# A nanobody against the active-site face of thioredoxin

A tryptophan sits just ahead of the active-site cysteines of thioredoxin, offering a broad aromatic surface to a binder. The target here is the thioredoxin of Drosophila navojoa, and the binder is a nanobody of 121 residues. All structures and binding outcomes below are computer predictions, with no experimental measurement behind them.

Target sequence: MVYTVTDTNDFKTQLTNAGDKLVVVDFFATWCGPCKMIAPKLEELAQQYSEKIVVIKVDVDECEDIAMEYNVSSMPTFLFIKNSAKLEEFAGANATKLAETIQKLI

Starting nanobody: QVQLQESGGGLVQPGGSLRLSCAASGRLSSNTYMSWFRQAPGKEREFVAVAMWSGGGKFYADSVQGRFTVSRDDAKNTVYLQMNSLKPEDTAVYYCAIRDKASRDREFFYWGQGTQVTVSA

Predicted starting complex, target first:
């Protein structure tokens, strides 16, 4: 299940509630074409790995402060977090890299 | 009733630079996003860069990250796009676009008429 956070406190709560699961963070905007194109694949992966990952989305229009905290200036950007520690990040709508990174880090 | 006028396009060699300008006339809110899109022949219009309201964040399409810089001069109601290290694939009509952050319908942008950028040897 893909969840869109509402603010910074919600984001921190989601990281804590994930426990030992891999958290995949998708920084997006509704005016970003590539962000829209990769969204179905992200949903598919969230369902496929539902027992091992938590997928959350950050809308930069609503949550600019989160994007600035992580120095995100390109969209889409994917952040990979486990136990509240960042493991990897990359930018671009690369469905193959997204799937491979999840498989590596779970 | 905002009117947008782009300028600064032209023909440039690969590796060259251009600076686009877009002046808005009319009344703008302090929450106005000022942005650049582009459309290459036979392709859909795509996002390039945005400067979110005054003091807000700047965001770029991945394809231009590190090469293009968006900036704004709120006193002049003007947004700029500095384009460095230009490549043939950057060839397109570049459009200035603005919208109010408070608008719940993010599909409603006010658009300029566009300025042609051609990157060719």
């Amino acid at each position: 299940m893909v969840y869109t956070v509402t603010d910074t406190n919600d984001f921190k709560t989601q990281l804590t509630n994930a426990g030992d699961k891999l958290v995949v963070v998708d920084f997006f905007a509704t005016w970003c074409g590539p962000c829209k194109m990769i969204a179905p694949k992200l949903e598919e992966l969230a369902q496929q790995y539902s027992e091992k990952i938590v997928v959350i989305k950050v809308d930069v229009d609503e949550c600019e402060d989160i994007a600035m905290e992580y120095n995100v200036s390109s969209m889409p950007t994917f952040l990979f977090i486990k136990n509240s520690a960042k493991l990897e990040e990359f930018a671009g709508a690369n469905a193959t890299k997204l799937a491979e990174t999840i498989q590596k880090l779970i | 009733q905002v009117q947008l006028q782009e300028s600064g396009g032209g023909l440039v060699q690969p590796g060259g630079s251009l600076r686009l300008s877009c002046a808005a006339s009319g009344r703008l809110s302090s929450n106005t996003y000022m942005s650049w899109f582009r459309q290459a022949p036979g392709k859909e219009r795509e996002f390039v860069a945005v400067a979110m309201w005054s003091g807000g964040g700047k965001f770029y399409a991945d394809s231009v990250q590190g090469r293009f810089t968006v900036s704004r001069d709120d006193a002049k109601n003007t947004v700029y796009l500095q384009m460095n290290s230009l490549k043939p694939e950057d060839t397109a009509v570049y459009y200035c676009a603005i919208r109010d952050k408070a608008s719940r319908d993010r599909e409603f942008f006010y658009w300029g008429q566009g300025t042609q950028v051609t990157v060719s040897a």

Numbering runs sequentially along each chain and follows no antibody scheme. Around the target's W31 lie the acidic residues D61, E62 and E64, and a largely nonpolar patch of V60, A67, V72 and M75. The nanobody meets this surface with its three CDR loops and part of its framework. Each mutant is made from the best design so far and compared with it.

## The loops facing the acidic residues

The first mutant is Y33K, in CDR1, where the tyrosine hydrogen-bonds to the target's D61. It ranks lower than the starting design. No reliable pose emerges, so its contacts are unknown. Lysine could in principle pair with an aspartate, but a flexible chain may be a poor substitute for a ring that holds its polar group in place.

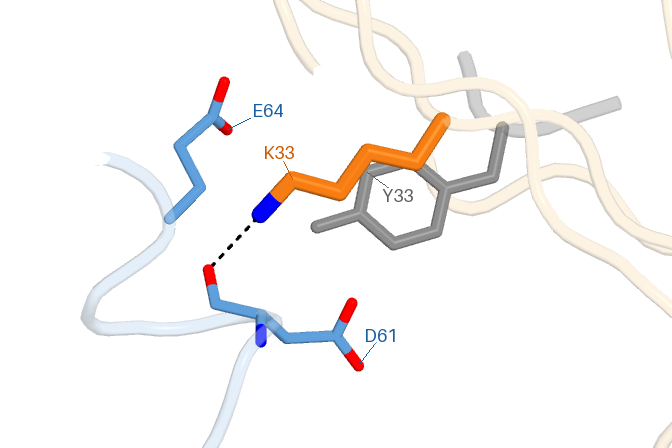
Y33K near the target's D61 and E64, with the old side chain in gray, the new one in orange and target residues in blue. In every panel, a dashed line is a polar contact in that particular model; some don't hold up in repeat predictions, and the text doesn't count them.

G56K and G57L put side chains on two CDR2 glycines. G56 only grazes the target's E64, while G57 hydrogen-bonds to it through the backbone. The pair is predicted to be damaging. The complex cannot be placed with confidence; bulky residues may crowd this turn, though either replacement could be responsible.

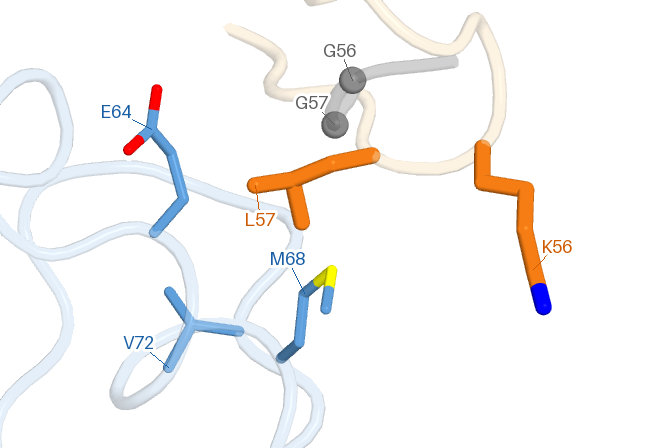
G57L and G56K beside the target's E64, M68 and V72.

In CDR3, R106P comes with F109Y. The arginine forms salt bridges with the target's D61 and E62, and the phenylalanine brushes W31. By the model, this mutant is less likely to bind. Its pose is uncertain. Proline removes a positive charge and constrains the backbone, a plausible cost, but the tyrosine's share is unknown.

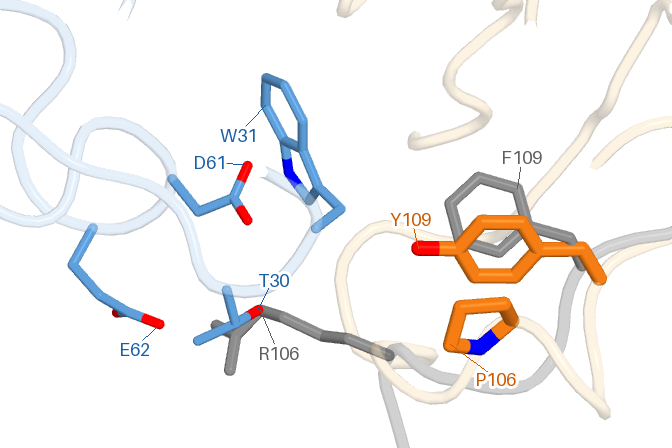
R106P and F109Y, laid onto the earlier design's pose, with the target's T30, W31, D61 and E62.

M52I and G57D alter a CDR2 methionine resting against the target's D61 and the glycine bonded to E64. The mutant ranks lower, again without a dependable pose. An aspartate near E64 may be repelled, and branched isoleucine may fit less easily than methionine; the two effects cannot be separated.

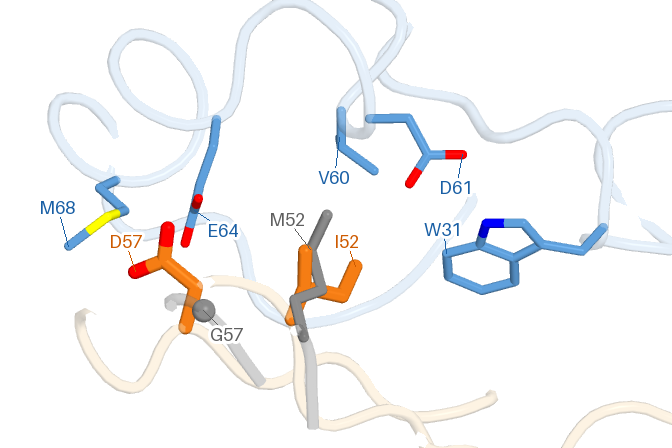
M52I and G57D, laid onto the earlier design's pose, with the target's W31, V60, D61, E64 and M68.

R106K exchanges the arginine that bridges the target's D61 and E62 for the other strongly basic residue. This is predicted to be advantageous, and the mutant becomes the best design so far. Lysine keeps both salt bridges, while the binder's W53 stops packing against E64. These contacts do not explain the gain, although the smaller charged tip may be easier to accommodate.

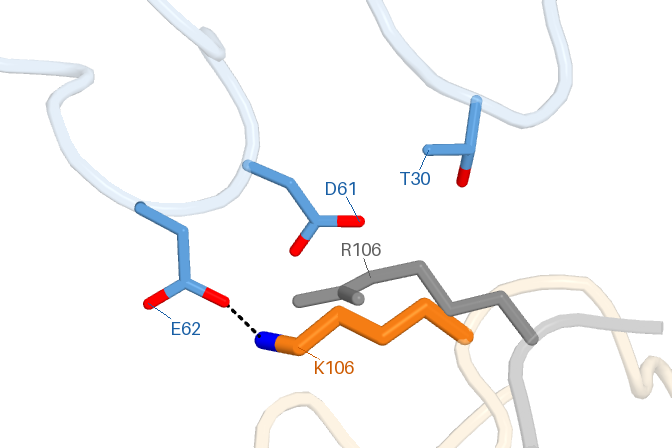
R106K with the target's T30, D61 and E62.

Y33N shortens the CDR1 tyrosine, which now both hydrogen-bonds to the target's D61 and lies against it. The mutant is less likely to bind, by the model. Asparagine preserves the hydrogen bond but not the packing. The binder's W53 also loses a hydrogen bond to E64, and its D62 loses a backbone bond to the target's M75. Taken with the lysine result, this suggests that the ring matters along with the polar group.

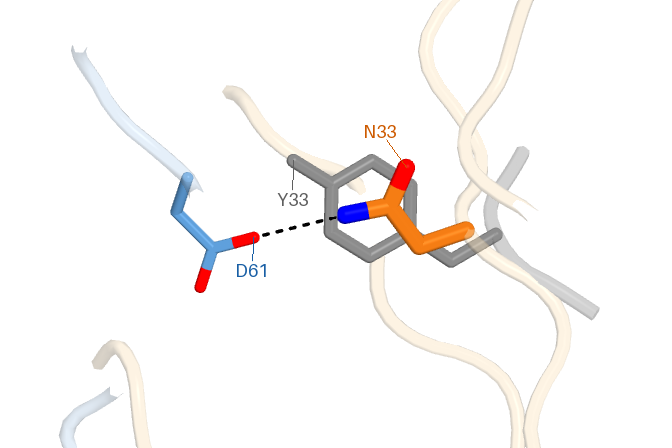
Y33N next to the target's D61.

N31D and G57S are made together. The binder's N31, in CDR1, has no lasting contact with the target, and G57 at this stage just reaches the target's M68. The mutant ranks higher, and both replacements are carried forward. The new aspartate stays out of contact, whereas S57 packs against E64 and hydrogen-bonds to it through both backbone and side chain. A small hydroxyl suits a carboxylate, so serine is the likelier contributor, though it is not tested alone.

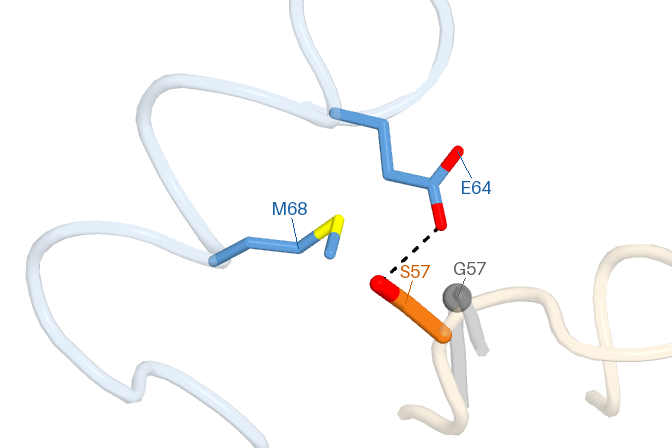
G57S with the target's E64 and M68.

## The margins of CDR2 and CDR3

K58R, A102D and R104P make up the next mutant. K58, in CDR2, skims the target's S73, and the two CDR3 residues make no consistent contact. The set is predicted to be tolerated, with about the same rank, and is not kept. R58 still only skims S73, and D102 and P104 remain clear of the target, which fits the unchanged result.

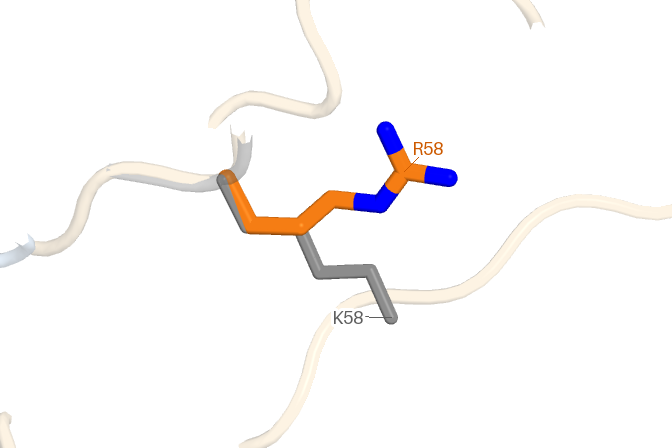
K58R in the mutant with A102D and R104P, with no target residue close enough to draw.

K58R and A102D appear again, this time with F108K in CDR3. Of the old residues, only K58 touches the target, lightly, at S73. This combination is more likely to bind, by the model, and all three replacements join the best design so far. None makes a new contact, so the interface offers no direct explanation. Comparison with the previous mutant points to gaining K108 or retaining R104, perhaps through the shape of the loop.

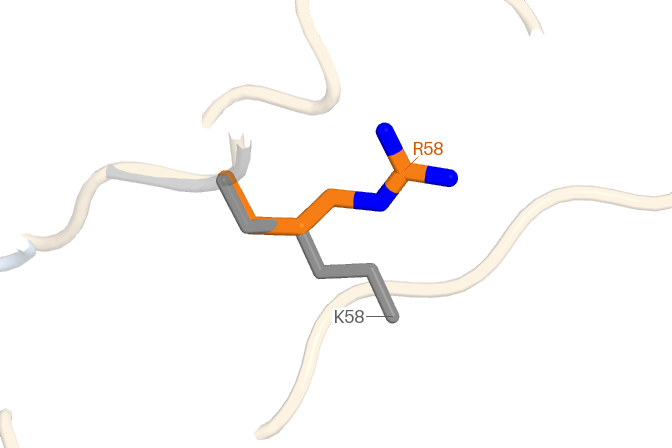
K58R in the mutant with A102D and F108K, with no target residue near enough to show.

E107Q neutralizes a CDR3 glutamate that lies against the target's T30 and forms a salt bridge with K36. The rank is essentially unchanged, and the glutamate stays. Glutamine keeps the T30 contact and hydrogen-bonds to K36, so a neutral partner of the same shape appears to suffice.

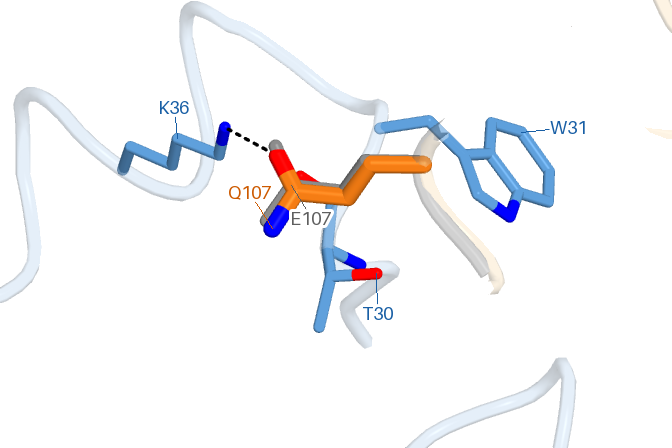
E107Q with the target's T30, W31 and K36.

## Around the target's tryptophan and its neighbors

V50A trims a CDR2 valine that packs against the target's W31. The replacement is predicted to be severely damaging. Alanine still touches W31, but the binder's M52 loses contact with E64 and K106 loses its bridge to D61, while W53 settles against E64. The smaller side chain probably leaves the space beside the tryptophan underfilled and lets the neighbors shift.

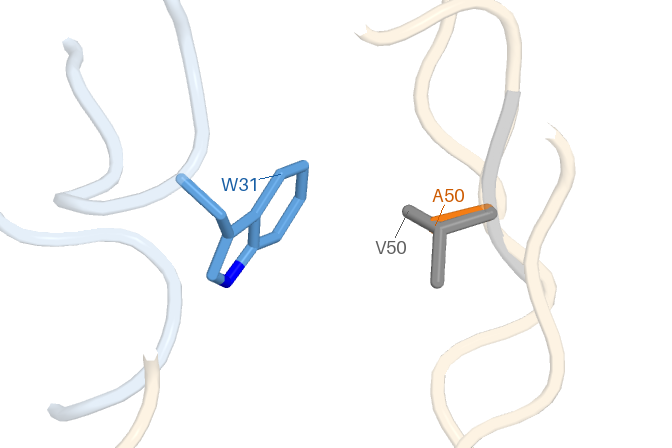
V50A against the target's W31.

V50W puts a much larger residue in place of the same valine beside the target's W31. This mutant ranks far lower. The two tryptophans touch, but the binder's Y33 loses both its hydrogen bond and its packing with D61, and W53 loses its bond to E64. The added bulk seems to push nearby contacts apart.

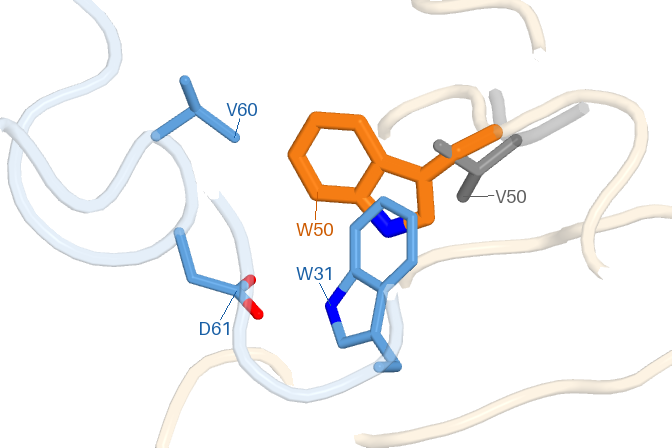
V50W with the target's W31, V60 and D61.

W53S replaces the CDR2 tryptophan that hydrogen-bonds to the target's E64. By the model, the mutant is more likely to bind, and it becomes the best design so far. Serine makes no persistent contact, so no new bond accounts for the gain. The tryptophan's contacts with E64 come and go among earlier mutants, and it may be a large residue with no snug place to sit.

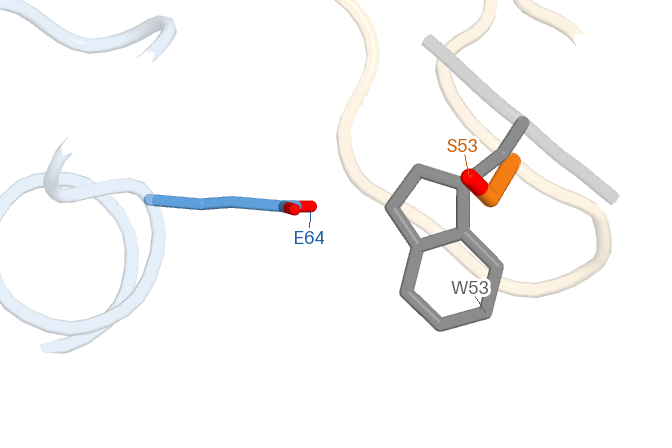
W53S near the target's E64.

E107R reverses the charge of the glutamate that touches the target's T30 and pairs with K36. The mutant is much less likely to bind, by the model. Arginine holds neither contact; the binder's Y33 also lets go of D61, and M52 of W31. Since glutamine is tolerated here, the likely problem is a longer, positive side chain facing K36, more than the missing negative charge.

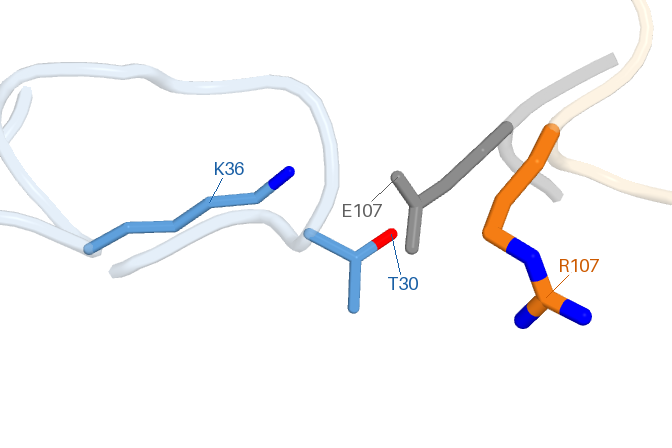
E107R with the target's T30 and K36.

## The aromatic and nonpolar contacts and their surroundings

Y33P, G55D and K108Q span all three CDRs. Only the tyrosine has steady contacts, its hydrogen bond and packing with the target's D61. Together they are predicted to be highly damaging. None of the new residues engages the target, and the binder's M52 comes away from W31 and V60, although K106 finds a salt bridge with the target's D59. Loss of the tyrosine fits the other results at position 33, but the accompanying replacements may contribute.

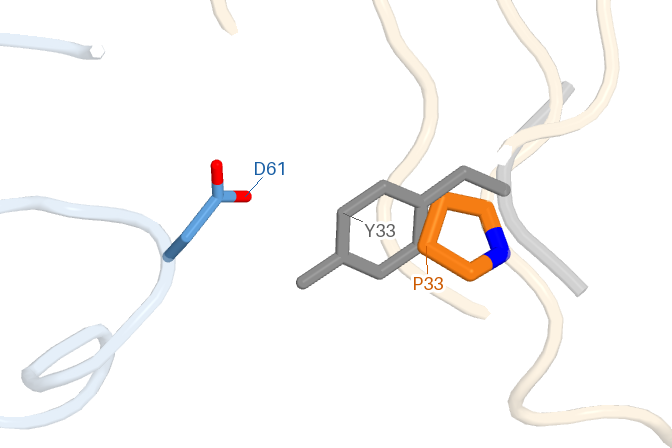
Y33P near the target's D61.

F59Y adds a hydroxyl to the CDR2 phenylalanine that nestles among the target's V60, A67, V72, S73 and M75. The mutant ranks lower. Tyrosine touches the same residues, but the binder's M52 loses its packing with W31 and V60. The hydroxyl gains no hydrogen bond to the target and may sit awkwardly in this mostly nonpolar patch.

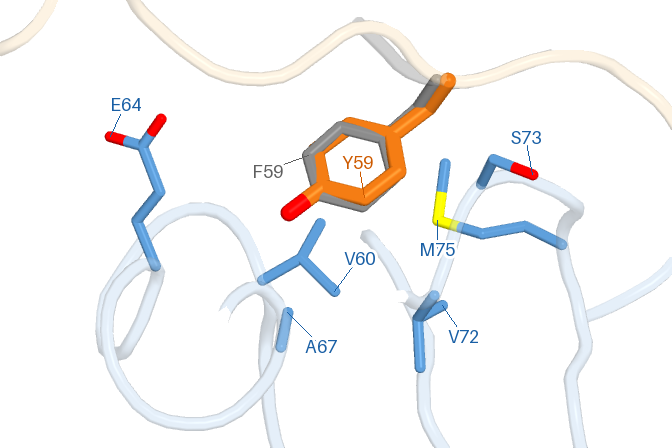
F59Y among the target's V60, E64, A67, V72, S73 and M75.

M52H replaces the methionine that now spans the target's W31, V60 and E64. The model makes this mutant far less likely to bind. Histidine hydrogen-bonds to D61 and E64 and still packs against E64, but it gives up W31 and V60, and the binder's Y33 loses its bond to D61. The new polar bonds apparently cannot make up for the flexible, nonpolar packing of methionine.

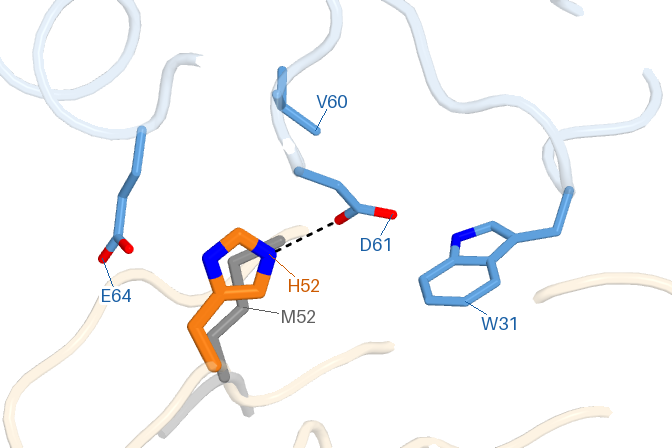
M52H with the target's W31, V60, D61 and E64.

## Charge at the interface

R99Y, D102A and K106R all fall in CDR3, and the last two restore starting residues. R99 forms a salt bridge with the target's D61, K106 forms one with E62, and D102 has no regular partner. The mutant ranks much lower. None of the replacements holds a contact, though the binder's K101 reaches the backbone of D61. The binder's M52, D62 and E107 also lose contacts with W31, M75 and T30, respectively. Arginine at 106 makes salt bridges in the starting design, so losing R99 is a reasonable suspect, but it is not isolated.

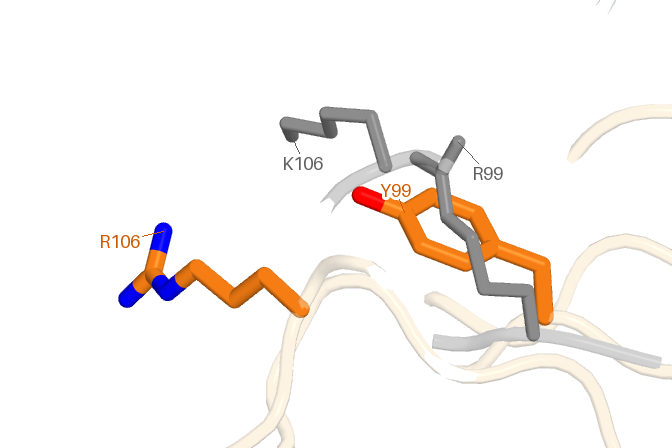
K106R and R99Y, with the earlier binder laid onto the new pose and no target residue close enough to draw.

V50D puts a carboxylate in place of the valine resting on the target's W31. It is predicted to be strongly damaging. Aspartate still touches W31, and new packing appears between the binder's M52 and D61, R99 and W31, and K106 and E62. However, Y33 loses its hold on D61, and M52 leaves W31. A charge probably fits poorly against the aromatic ring, with the target's acidic residues nearby.

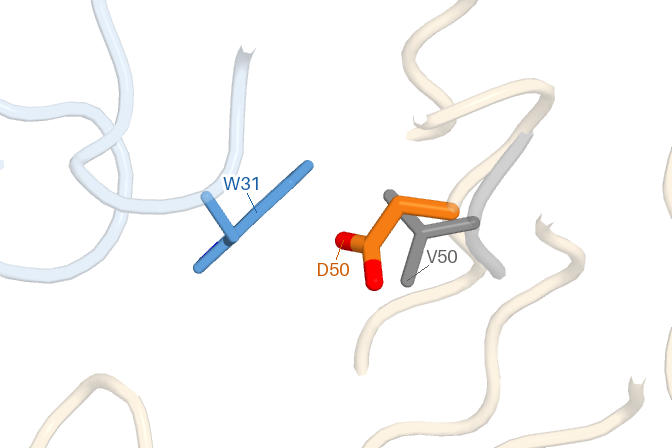
V50D against the target's W31.

## What the target wants from a binder

The best design overall is the one reached with W53S, and it carries N31D, W53S, G57S, K58R, A102D, R106K and F108K. It ranks far higher than the start, and its interface is predicted with confidence.

Final nanobody: QVQLQESGGGLVQPGGSLRLSCAASGRLSSDTYMSWFRQAPGKEREFVAVAMSSGGSRFYADSVQGRFTVSRDDAKNTVYLQMNSLKPEDTAVYYCAIRDKDSRDKEKFYWGQGTQVTVSA

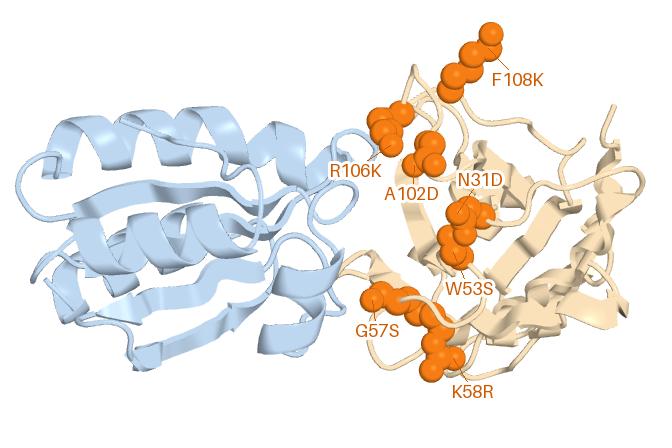
The final complex, with the target in pale blue, the binder in pale orange and the side chains that differ from the start as orange spheres.

The predictions favor closely fitted nonpolar packing around the target's W31, supplied by the binder's F47, V50, M52 and F109. Position 50 does best with valine, ahead of smaller, larger and charged alternatives. Position 52 favors methionine, and position 59 a phenylalanine on the patch formed by the target's V60, A67, V72 and M75.

For the acidic residues, the predictions favor tyrosine at binder position 33 and arginine at 99 against D61, lysine at 106 against E62, and small residues at 53 and 57, with the serine at 57 bonding to E64. Opposite the target's K36, position 107 accepts glutamate or glutamine. The binder's framework residues Y60, D62 and Q65 hydrogen-bond along the target's S73 to M75, but no mutant tests them.

The predictions argue against removing the ring at binder position 33, changing the size of residue 50, adding polar groups at 50, 52 or 59, and facing the target's K36 with arginine. An added hydrogen bond is no guarantee of a higher rank, especially when it comes at the cost of packing around W31.